# Side-chain preferences of a minibinder against a bacterial Rieske domain protein

The target was a bacterial Rieske domain-containing protein. Its binding site centred on an exposed β-strand that offered backbone hydrogen bonds and carried both basic and hydrophobic side chains.

Target sequence: MPRPFMSSSEHDVGAVTDFQVGRPHRVEIDGRALVILNVGDRIYAVRDICPHQGARLSDGQCKSRLRVTAVGTQPEIQADDLVLQCAWHGWMFDLDTGRALTENDSARVRTYSARVQDSRVLVDTT

Starting 66-residue minibinder: GEEPYRDFERYLARKIREAAENGDPEFRLEELPPGPGEEPAPPGTRYYLLDTPLLYQIYEEYRRLQ

Co-folded model of the target and the binder:
């Protein structure tokens, strides 16, 4: 059975090993700058521009949220609780939805679908 | 013996406590309110942010100790 080929809207942005786990990386696709974030079991792709004042989000930091329920119990770590924090003013964006998490609910960064195939990162720009 | 997943979480809790006690500049925990629309958490629940690369590093250290 032939395997599906990369669709015409998908772009190969590099080997999965080029994207250090937990660290934002900038890529350019047809003049668009995106941030790629590898978190081990998933790849995120977002526009590399903070909607607040235009900082590069790739200069920011990926953060994991820890939930600690009662003293002496276990912390809970949820894979879907990842944010990208802008380096300029600390705005934080949910990596699944692109929403700003701290203030203006209307502020968003555009997200793109990304996946790994044959150890390559593919980003769908539609 | 304890469940393996509880072993990592106890390890993580200890590392966080030690870093706070030692004033380790590489450990930065920010306490946050619950996210918008989240289910109510049990009383005493706290939320913290940790740099994702550091969390991954702690997990890899834990695995090497097993």
């Amino acid at each position: 059975m032939p395997r599906p080929f990369m669709s015409s809207s998908e772009h190969d942005v590099g080997a999965v090993t080029d994207f250090q786990v937990g660290r934002p990386h900038r890529v350019e696709i047809d003049g668009r700058a995106l941030v790629i974030l590898n978190v081990g079991d998933r790849i995120y792709a977002v526009r590399d521009i903070c909607p607040h004042q235009g900082a590069r989000l790739s200069d920011g930091q990926c953060k994991s949220r820890l939930r600690v329920t009662a003293v002496g119990t276990q912390p809970e770590i949820q894979a879907d609780d990842l944010v990208l924090q802008c380096a300029w003013h600390g705005w934080m964006f949910d990596l699944d939805t692109g929403r700003a998490l701290t203030e203006n609910d209307s502020a968003r960064v555009r997200t793109y679908s990304a996946r790994v195939q044959d150890s390559r990162v593919l980003v769908d720009t539609t | 013996g304890e469940e393996p997943y509880r072993d990592f979480e106890r390890y993580l809790a200890r590392k966080i406590r030690e870093a706070a006690e030692n004033g380790d500049p590489e450990f930065r925990l920010e306490e946050l309110p619950p996210g918008p629309g989240e289910e109510p958490a049990p009383p005493g629940t706290r939320y913290y942010l940790l740099d994702t690369p550091l969390l991954y590093q702690i997990y890899e250290e834990y695995r090497r100790l097993q």

The binder's second strand paired with the target's, R46, Y48 and L50 bonding through the backbone to target V68, L66 and S64, respectively. Its second helix met the target loop at V21–R23. All structures and binding outcomes described here were computed, not measured. Each candidate was made from, and compared with, the best design so far, called the parent.

## 1. E9→R and T52→V

Binder E9, in the first helix, had no stable target contact. T52, opening the second helix, touched target G22 and hydrogen-bonded to C62 and S64. Incorporating E9→R and T52→V was predicted to boost affinity, and both were carried forward.

R9 formed a salt bridge with target D80 and lay against I77, bonding to its backbone. V52 gave up the hydroxyl's bonds but kept the backbone bond to C62 and added contact with K63. Binder A13 and R17 also gained contacts, suggesting a better-seated first helix, although neither swap was tested alone.

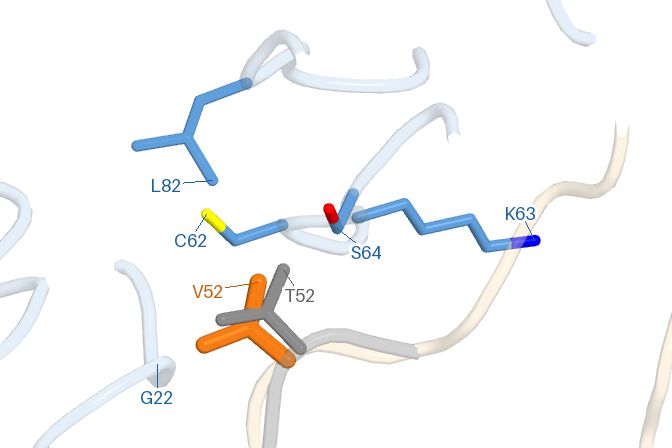
T52→V (old side chain gray, new orange) beside target G22, C62, K63 and S64 (blue). Only one of the repeated predictions is pictured each time, with dashes for its possible hydrogen bonds; only those that persist from model to model count as bonds in the text.

## 2. V52→D

Binder V52 rested against target G22, C62 and K63. Per the model, binding after V52→D moved sharply downward relative to the parent.

No reliable binding mode emerged. A site that accommodated threonine and valine probably could not repay the cost of stripping water from a carboxylate.

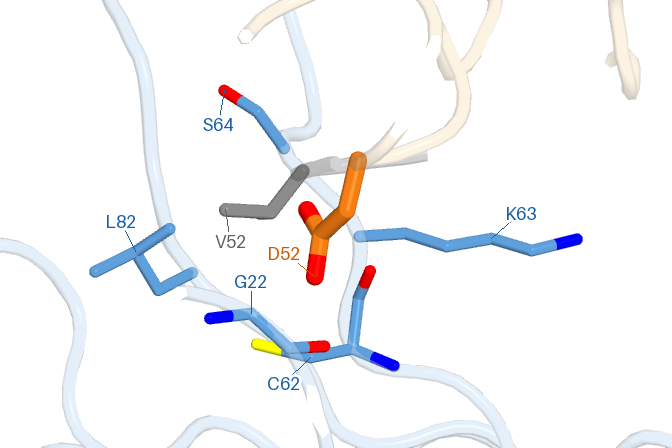
V52→D laid onto the parent's pose, near target G22, C62, K63 and S64.

## 3. E30→V and R46→S

Binder E30, in the first strand, formed a salt bridge with target K63, while R46 paired with the V68 backbone. With E30→V and R46→S, the modelled association seemed to deteriorate.

S46 preserved the backbone bond, but V30 made no lasting contact, and binder P36 left target T102. The missing salt bridge was a plausible cause, though R46→S may have contributed.

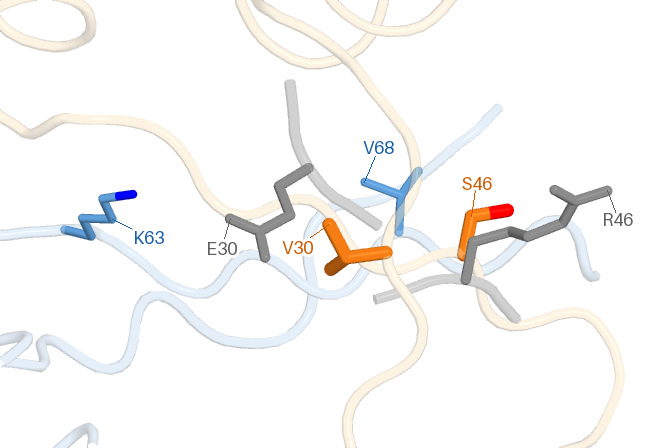
R46→S and E30→V with target K63 and V68.

## 4. G35→L

Binder loop residue G35 only grazed target R65. The G35→L variant was predicted to perform better than the parent, and replaced it.

L35 lay against target R65 and L101, while binder L32 shifted from R65 to M92 and binder P36 left T102. Leucine probably helped by burying nonpolar surface beyond the reach of glycine.

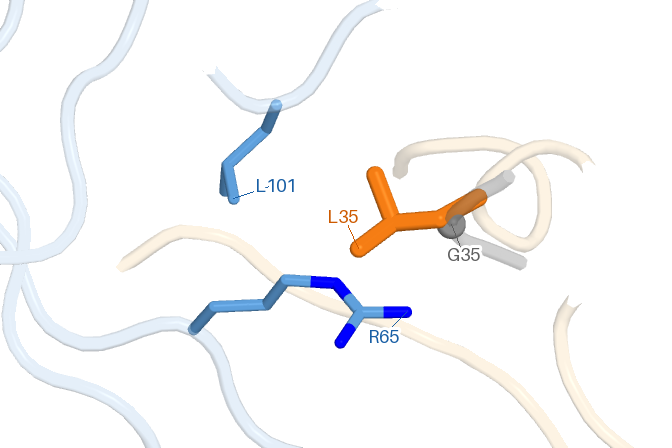
G35→L with target R65 and L101.

## 5. R14→S and L50→N

Binder R14, in the first helix, touched target P75; L50 covered target L66 and paired with the S64 backbone. Incorporating R14→S and L50→N was predicted to reduce affinity greatly.

The binder could not be placed with confidence. A polar amide would be a poor partner for L66, but its effect could not be separated from that of shortening R14.

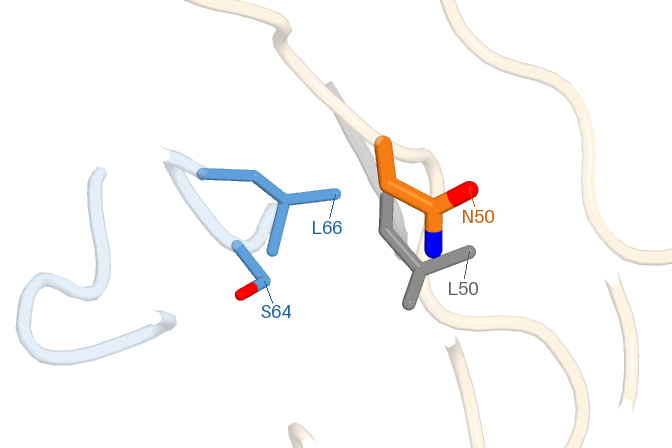
L50→N with target S64 and L66.

## 6. R10→P and P34→L

Binder R10 formed a salt bridge with target E76, and loop residue P34 brushed target R65. After R10→P and P34→L, computed binding moved downward.

Neither new residue held a target contact, and binder A13 lost touch with E76. Proline removed a charge pair and may have distorted the first helix, although the loop swap could also have mattered.

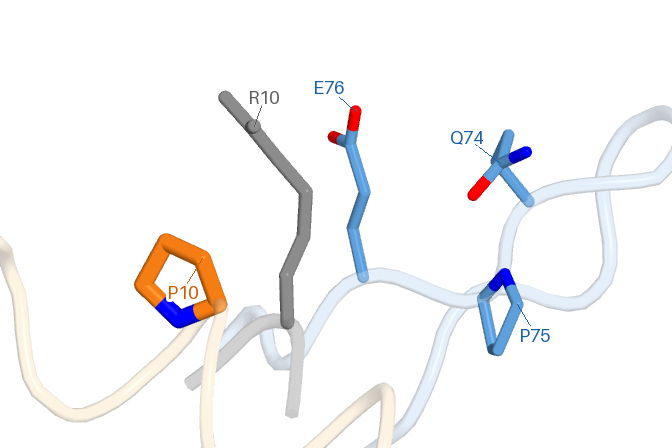
R10→P with target Q74, P75 and E76.

## 7. R10→K and L50→Q

In the parent, binder R10 paired with target E76, and L50 met target S64 and L66. With R10→K and L50→Q, the predicted association deteriorated severely.

There was no dependable complex to inspect. Because lysine retained the positive charge, the polar glutamine beside L66 was the likelier cause.

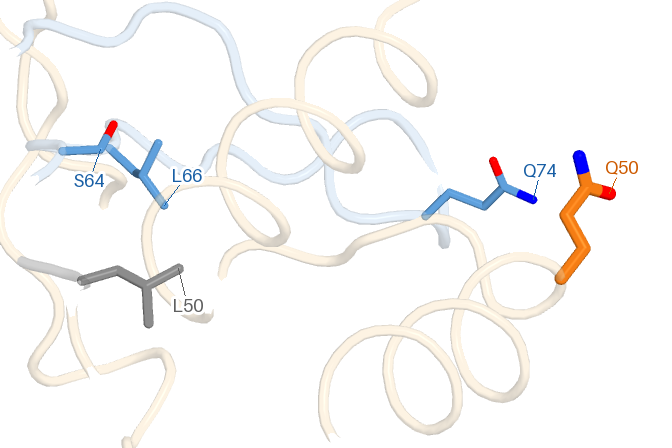
L50→Q laid onto the parent's pose, near target S64, L66 and Q74.

## 8. P53→R

Binder P53, early in the second helix, sat against target G22. In the prediction, the P53→R variant performed on par with the parent, which was retained.

R53 still touched G22 but brought its charge near target R23. Binder V52 gained contact with target V39, while D51 lost its salt bridge to K63. These changes may have offset one another.

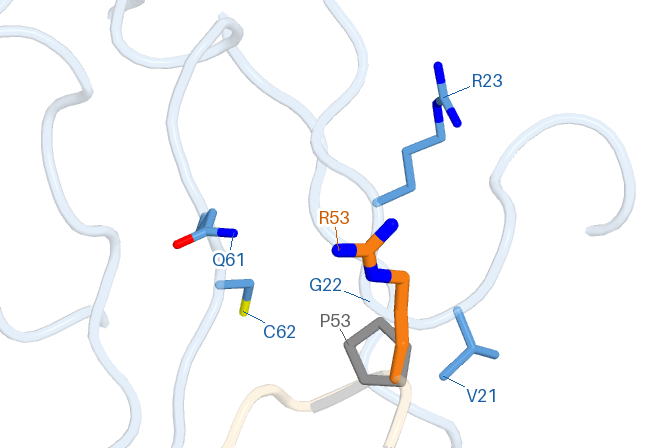
P53→R with target V21, G22 and R23.

## 9. R17→M

Binder R17, in the first helix, leaned on target P75. Incorporating R17→M was predicted to leave affinity essentially unaltered, and the swap was not kept.

M17 touched both P75 and V68, suggesting that a long side chain could serve here without a charge.

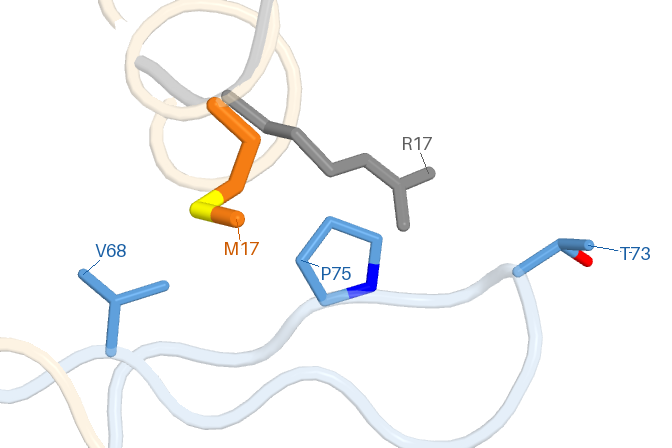
R17→M with target V68, T73 and P75.

## 10. F27→M and Y56→Q

Binder loop residue F27 had no persistent target contact, whereas Y56, in the second helix, touched target V21. Per the model, binding after F27→M and Y56→Q moved upward, and this candidate became the parent.

Q56 still met V21, and M27 likewise lacked a target partner, so the contacts did not explain the gain.

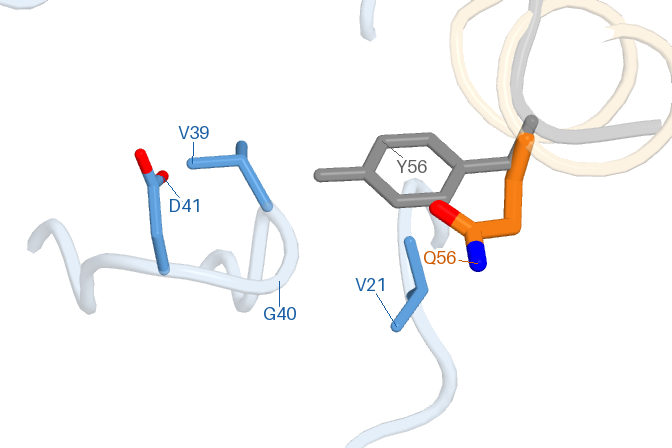
Y56→Q with target V21, V39, G40 and D41.

## 11. P36→Y and Y47→E

Binder loop residue P36 had no stable partner on the target, while Y47, in the second strand, lay across target R65 and R67. With P36→Y and Y47→E, the modelled association seemed to hold, and the parent stayed.

Y36 reached target E103, and E47 formed a salt bridge with R67 but left R65. Among other shifts, binder D51 lost its bridge to K63. Gains and losses apparently balanced.

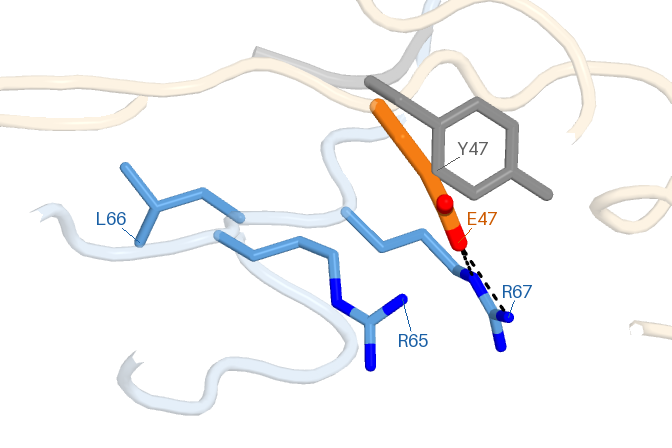
Y47→E with target R65, L66 and R67.

## 12. A13→V, E38→M and L50→D

Binder A13 nestled against target P75, E76 and I77, loop residue E38 formed a salt bridge with R65, and L50 covered L66. The variant with A13→V, E38→M and L50→D was predicted to perform far worse than the parent.

Its placement was uncertain. Charge beside L66, crowding at binder position 13 and a missing salt bridge were all possible causes, the first being consistent with the earlier polar swaps of L50.

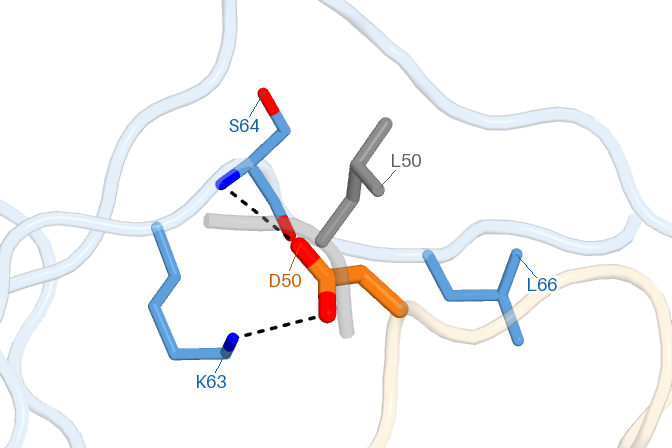
L50→D with target K63, S64 and L66.

## 13. R14→I, I16→Q and Y47→D

In the binder's first helix, R14 touched target P75 and I16 touched V68; on its second strand, Y47 spanned R65 and R67. Incorporating R14→I, I16→Q and Y47→D was predicted to reduce affinity steeply.

No trustworthy arrangement was found. An acid at position 47 had been tolerated in candidate 11, so charge alone seemed an unlikely cause. Aspartate's shorter reach and poor strand propensity, or disturbed helix packing, may have been responsible.

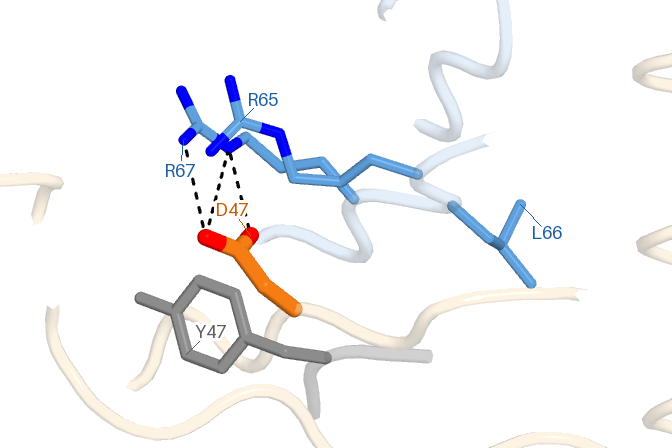
Y47→D with target R65, L66 and R67.

## 14. L49→K and Q56→N

Binder L49, in the second strand, sat among target K63, R65 and M92, and Q56 touched V21. After L49→K and Q56→N, computed binding fell far below the parent's.

N56 retained V21. K49 kept K63 and hydrogen-bonded to target Q85, but left R65 and M92. Binder E30 also lost its bridge to K63, and L32 its contact with M92. Lysine between basic target residues was the more probable culprit.

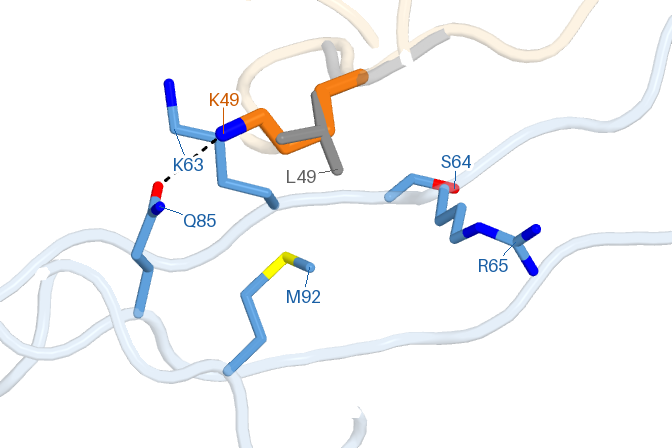
L49→K with target K63, R65, Q85 and M92.

## 15. L12→F

Binder L12, in the first helix, contacted target I77. With L12→F, the predicted association deteriorated markedly.

F12 touched both L66 and I77, but binder R9 lost its salt bridge to D80, and Q56 left V21. The larger ring probably displaced the binder, costing more than its extra contact supplied.

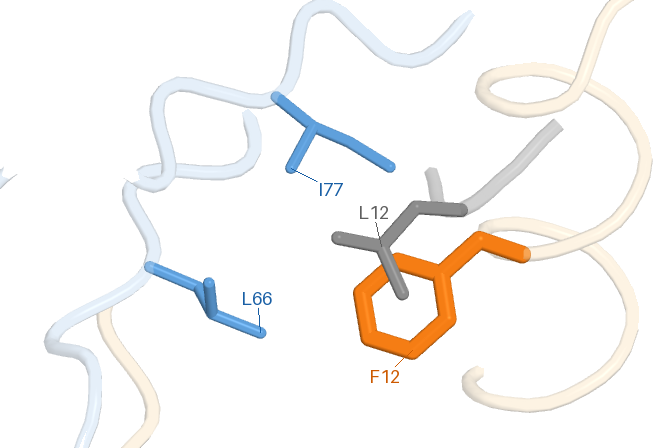
L12→F with target L66 and I77.

## 16. E38→D, E39→P and L55→I

Binder E38 formed a salt bridge with target R65, its loop neighbour E39 had no lasting contact, and L55, in the second helix, skimmed target S64. The variant with E38→D, E39→P and L55→I was predicted to perform better than the parent, and all three swaps were kept.

D38 preserved the bridge, P39 lightly touched R67, I55 still skimmed S64, and binder L32 regained R65. A stiffer loop may have helped, but no single swap could be credited.

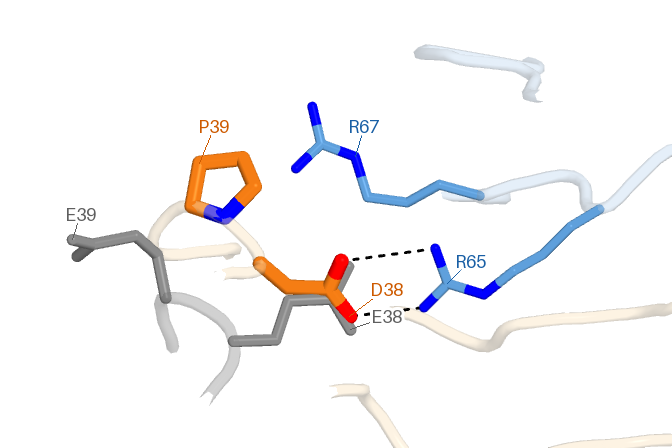
E38→D and E39→P with target R65 and R67.

## The resulting design and the target's preferences

Candidate 16 was the best overall, with predicted binding far better than that of the starting design. It carried E9→R, F27→M, G35→L, E38→D, E39→P, T52→V, L55→I and Y56→Q.

Final sequence: GEEPYRDFRRYLARKIREAAENGDPEMRLEELPPLPGDPPAPPGTRYYLLDVPLIQQIYEEYRRLQ

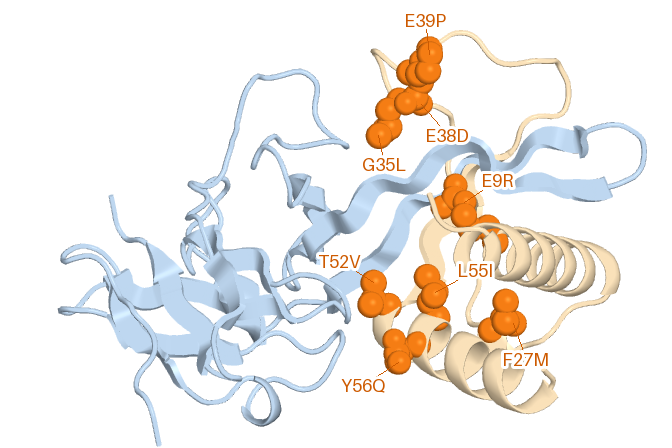
The final complex, with the target pale blue, the binder pale orange and side chains that differ from the start as orange spheres.

The predictions favored a binder strand paired with the target's through positions 46, 48 and 50, supported by aliphatic side chains: L49 at target M92, L50 at L66, V52 at G22 and C62, and L35 at L101. Complementary charges surrounded this core. Binder acids at 30, 38 and 51 met target K63 and R65, while arginines at 9 and 10 met D80 and E76. The first helix fitted against target I77 through L12 and the small A13. Binder positions 17, 47 and 53 allowed some variation.

The predictions argued most directly against aspartate at binder position 52 and a bulky ring at 12. Combined swaps also suggested avoiding polar residues at 50, lysine at 49, proline at 10 and loss of the acid at 30.